The target is putative phosphoserine phosphatase 2 from the Parcubacteria group, possibly a single domain of it.

Target sequence: MSIYLLRHGETIYQTEKKGLIYPLKESIESIGLTLNGRKMIEAVIPKIREASIDIIYASDFKRTRETAEIISKELKIECVFTDQLRDVNLGVYQGKPKELFYADCPNFLKDFNTRPLGGESLNDVKIRMVNFINNLDNTKNSLIISHGEPLWLLFNPDENGKKENYISLGEFRKL

Starting nanobody (VHH), numbered sequentially along the chain: DVQLVESGGGLVQPGGSLRLSCAASESVNRIGIDAWYRQGPGEQRELVAVIFSTGSTVYADSVKGRFTISRDNAKNMVYLLMSNLRPEDTAVYYCNRGNVQPWGQGTQVTVSS

All structures and changes in binding described here are predicted, not measured.

Round 1 makes the substitution Q101S in the binder's CDR3, which is predicted to impair binding severely. Q101 hydrogen-bonds to the backbone of target L136 and rests against target N138. Serine may be too short to do the same, although the variant cannot be placed reliably on the target. The starting design is kept.

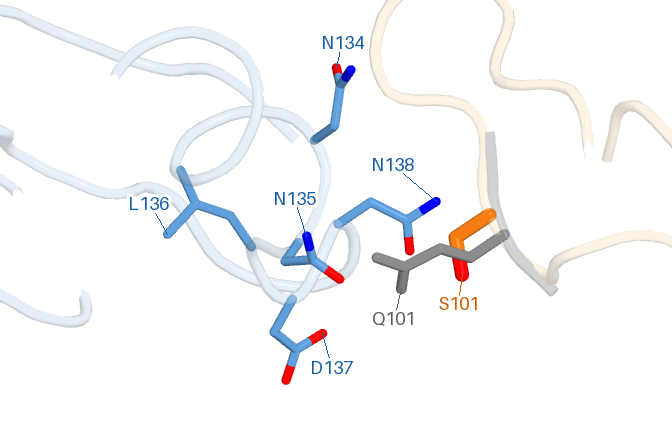
Q101S beside target residues N134 to N138, with the old side chain in gray, the new one in orange and the target's residues in blue. These views use one predicted model apiece and draw its polar contacts as dashes; some don't hold up in repeat predictions, and the text doesn't count them.

In round 2, N99G in CDR3 is predicted to be tolerated, without benefit, and is not adopted. N99 lies against target M1 and N134 and hydrogen-bonds to target L136 and N138, whereas glycine only grazes N134. The binder shifts, gaining contacts through its I31 and I33 and losing those of its L47 and V50, so gains and losses may offset each other.

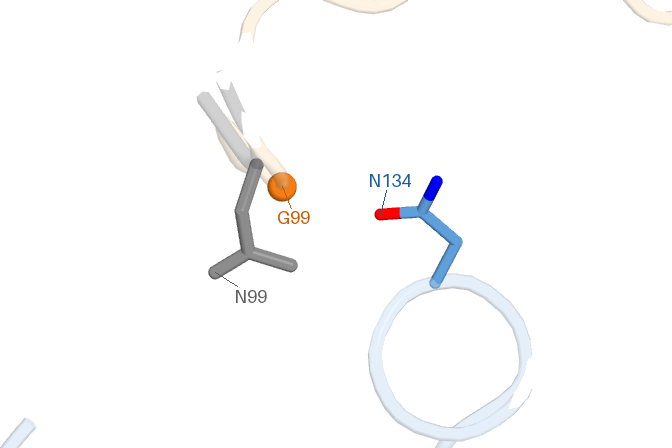
N99G near target N134, with the old binder superimposed on the new pose.

Round 3 tests N99D, which ranks level with the starting design and is set aside. Aspartate lacks asparagine's side-chain hydrogen-bond donor and keeps only marginal contact with target N134. Because the binder docks differently, the tie does not show that the two residues are interchangeable.

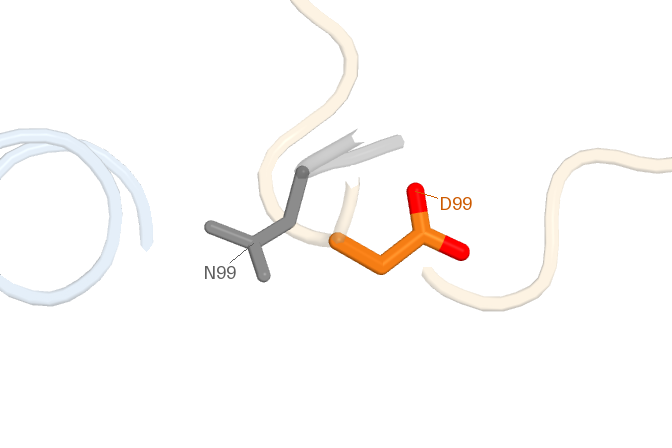
N99D, with the old binder superimposed on the new pose.

I31S in CDR1, the substitution of round 4, underperforms in silico and is dropped. Isoleucine makes a nonpolar contact with target L175, while the small, polar serine merely skims the surface. The binder shifts, and its L47 and V50 lose contact with target V130. New packing by binder V50 and F52 on target I127 apparently does not compensate.

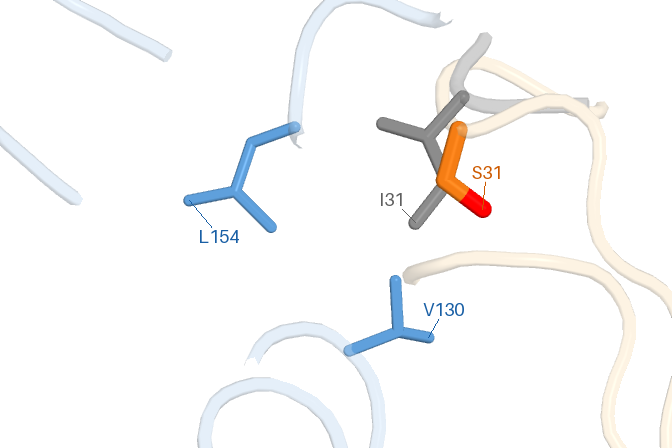
I31S near target V130 and L154, with the old binder superimposed on the new pose.

Round 5 introduces S56G in CDR2 and is predicted to improve binding. Serine's hydrogen bond to target N156 disappears, and glycine hardly meets that residue, so the contacts do not explain the gain. Glycine may suit the local backbone conformation better. S56G is carried forward.

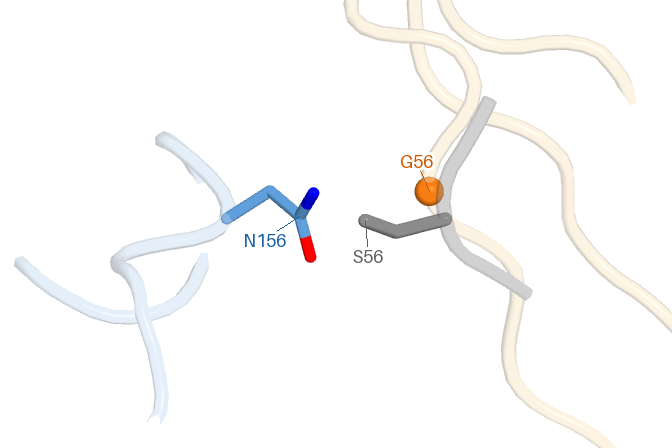
S56G beside target N156.

In round 6, N99A ranks far lower than the best design so far. With G56 present, binder N99 hydrogen-bonds to the target backbone at I133, N134 and L136. Alanine's methyl group cannot form these bonds, and binder Y37 also loses its packing against target N131. The missing bonds plausibly account for the loss; glycine and aspartate may have escaped it because the binder repositioned. N99 stays.

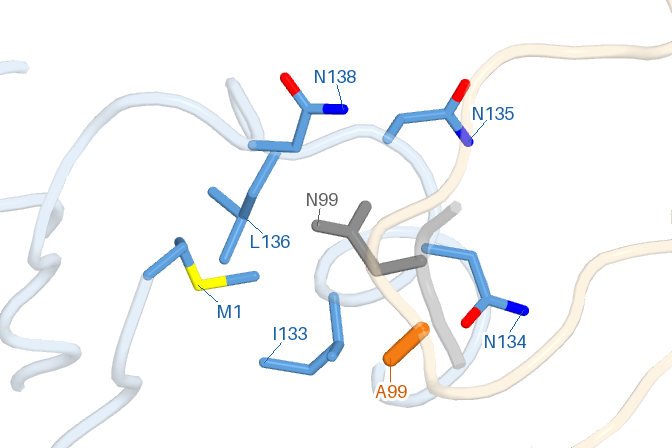
N99A among target M1, I133, N134, L136 and N138.

Round 7, A35R in CDR1, is predicted to be highly damaging. Alanine sits just within reach of target N134, and a long, charged arginine may not fit there. That remains conjecture, since no dependable model of the complex emerges. A35 is retained.

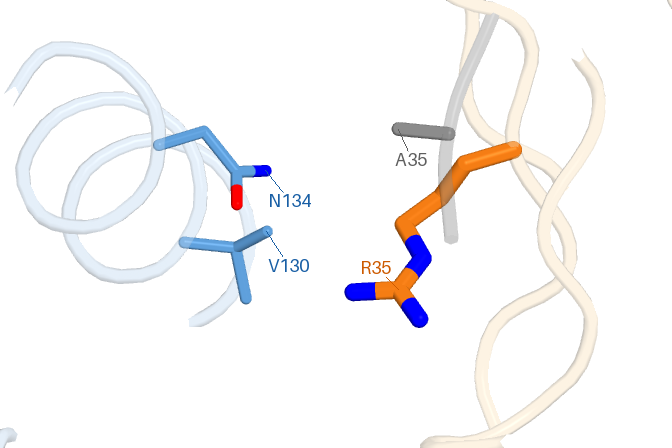
A35R near target V130 and N134.

With N96D in CDR3, round 8 underperforms by a wide margin in silico and is discarded. N96 lies against target N134, whereas the variant's placement is uncertain. Aspartate is nearly the same size, which suggests that the negative charge or the loss of the amide is responsible.

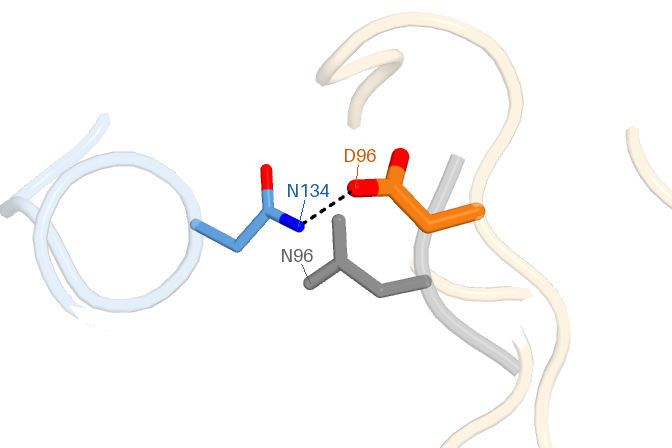
N96D beside target N134.

Round 9 makes T54G in CDR2, and the ranking is essentially unchanged. Threonine hydrogen-bonds to target N156, while glycine has no consistent partner on the target. That bond therefore seems to contribute little on balance. With nothing gained, T54 remains.

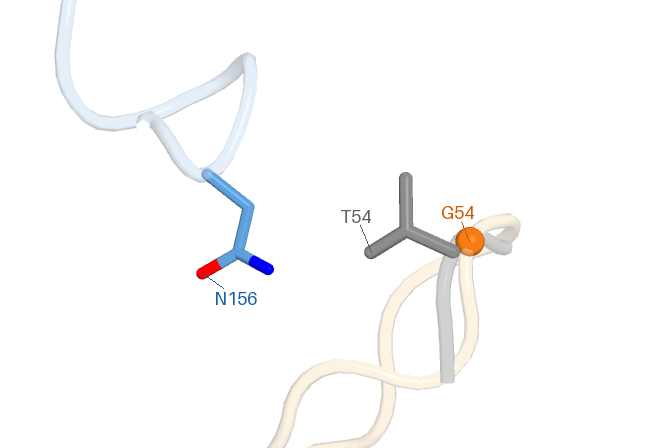
T54G near target N156.

In round 10, V50I in CDR2 is predicted to be advantageous. Valine contacts target V130, and isoleucine, one carbon larger, reaches target I127 as well. Fuller coverage of this nonpolar patch on the helix probably outweighs the packing lost between binder Y37 and target N134 and between binder V58 and target K126. V50I joins S56G in the best design so far.

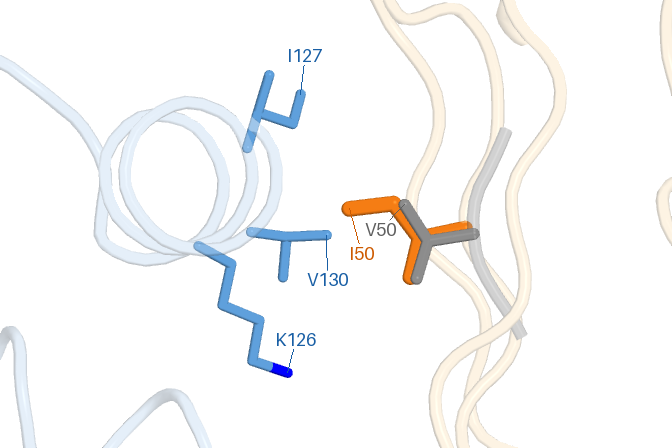
V50I against target K126, I127 and V130.

Round 11 repeats Q101S on this updated design, and it again ranks far lower. Glutamine's hydrogen bond to the backbone of target L136 is lost, and serine scarcely reaches target N138, supporting the idea that length matters here. Binder K64 also comes near the like-charged target R115. A new hydrogen bond from binder N96 to the backbone of target N134 appears insufficient to compensate, and Q101 is kept.

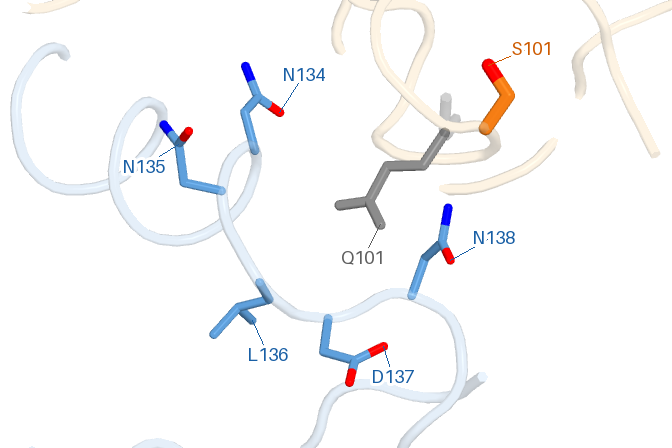
Q101S alongside target residues N134 to N138.

N96Q, in round 12, is predicted to be tolerated but is not carried forward. Glutamine rests against target N134 as asparagine does, although binder N99 loses its hydrogen bond to that residue's backbone. Taken with N96D, this suggests that the position accepts a neutral amide of either length more readily than an acid.

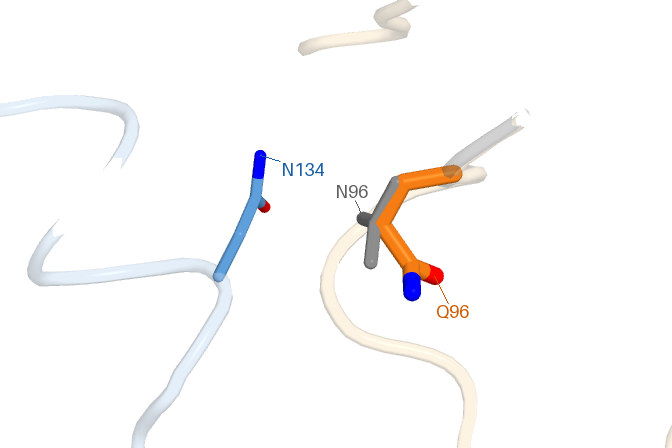
N96Q beside target N134.

Round 13 introduces F52W in CDR2, which outperforms the best design so far in silico. Both rings lie against target K126, V130 and N156. Where phenylalanine simply contacts target L154, tryptophan hydrogen-bonds to its backbone, as the indole NH allows. This added polar anchor probably explains the gain, despite the loss of the bond between binder T54 and target N156. F52W is adopted.

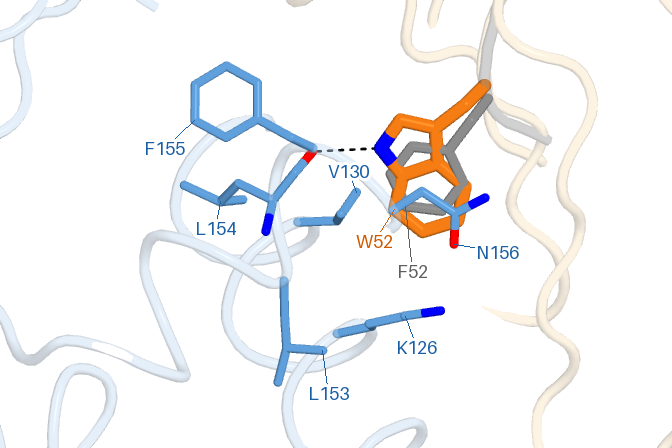
F52W among target K126, V130, L154 and N156.

In round 14, N99L is predicted to impair binding. Leucine keeps the main-chain hydrogen bond to target N138 but trades asparagine's bonds to the target backbone for nonpolar contacts with target M1, I3 and I133. Binder Q101 also loses a bond to the backbone of target N138. The new packing seems to replace the polar network only in part, and N99 is retained.

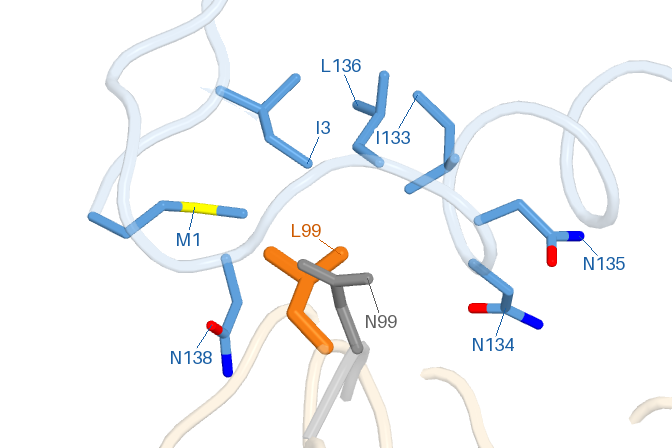
N99L among target M1, I3, I133, N134, L136 and N138.

Round 15 tests Y59M in CDR2, which is predicted to be neutral. Tyrosine and methionine alike only brush target I127, so the position probably contributes little to the interface. The substitution is not kept.

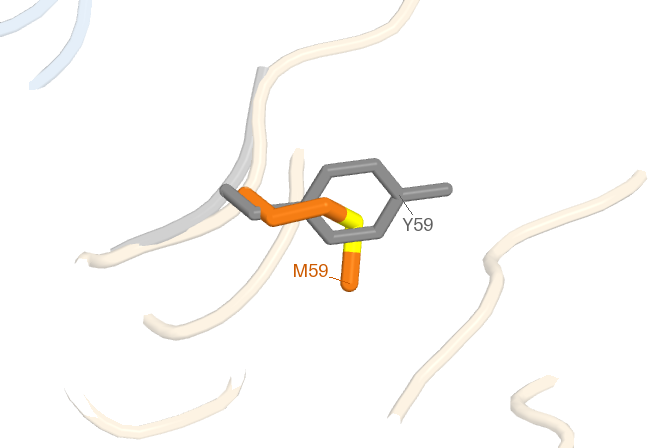
Y59M in the binder.

Round 16, I50L in CDR2, is predicted to be strongly damaging, and I50 stays. Leucine still contacts target I127 and V130, so its own partners do not explain the drop. Elsewhere, binder L47 parts from target V130, binder Q101 loses its bond to the backbone of target N138, and binder K64 approaches target R115, although binder T54 regains its bond to target N156. Valine and isoleucine both branch at the beta carbon, and leucine's different shape may subtly disturb the surrounding fit.

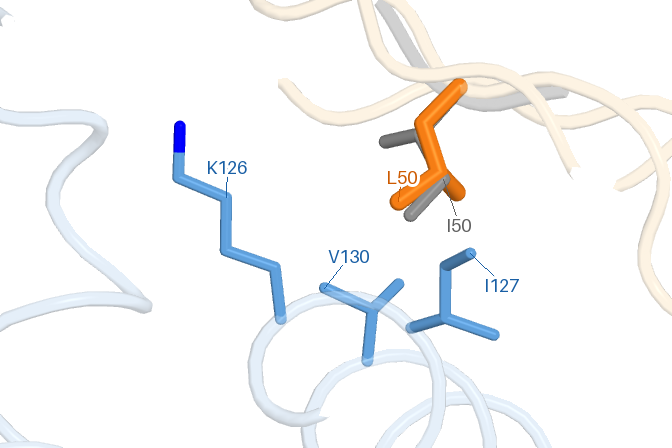
I50L against target K126, I127 and V130.

The best design overall comes from round 13 and combines S56G, V50I and F52W. It ranks far higher than the starting nanobody, and its interface is predicted with confidence.

Final sequence: DVQLVESGGGLVQPGGSLRLSCAASESVNRIGIDAWYRQGPGEQRELVAIIWSTGGTVYADSVKGRFTISRDNAKNMVYLLMSNLRPEDTAVYYCNRGNVQPWGQGTQVTVSS

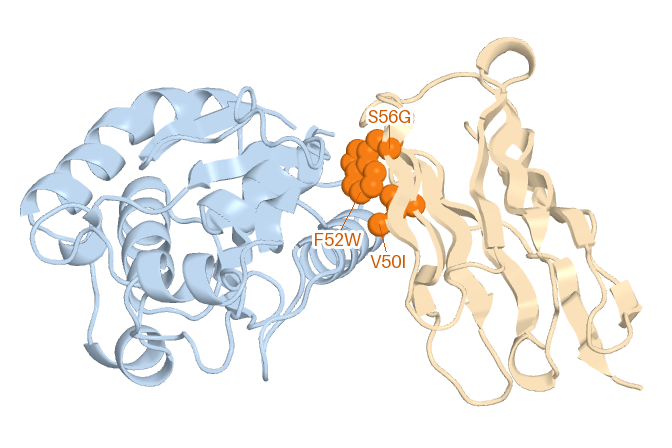
The final complex, with the target in pale blue, the binder in pale orange and the side chains that differ from the start as orange spheres.

The predictions favor a binder that covers the nonpolar surface around target I127 and V130 while hydrogen-bonding to nearby target backbone. Binder I33, L47, I50, W52 and V58 provide that cover. Isoleucine does best of the residues tried at position 50, and position 52 benefits from an aromatic ring that can also donate a hydrogen bond to target L154. Binder I31 adds a nonpolar contact with target L175, and glycine is preferred to serine at position 56.

In CDR3, the predictions favor neutral amides: asparagine or glutamine at position 96 against target N134, with N99 and Q101 engaging the target backbone between I133 and N138. In the framework, left unvaried here, Y37 hydrogen-bonds to target N131 and N134, D61 forms a salt bridge with target R115, and K64 hydrogen-bonds to target N113. Binder positions 54 and 59 each accept the replacement tried. The choices to avoid, on these predictions, are serine at 31 or 101, arginine at 35, leucine at 50, aspartate at 96, and alanine or leucine at 99.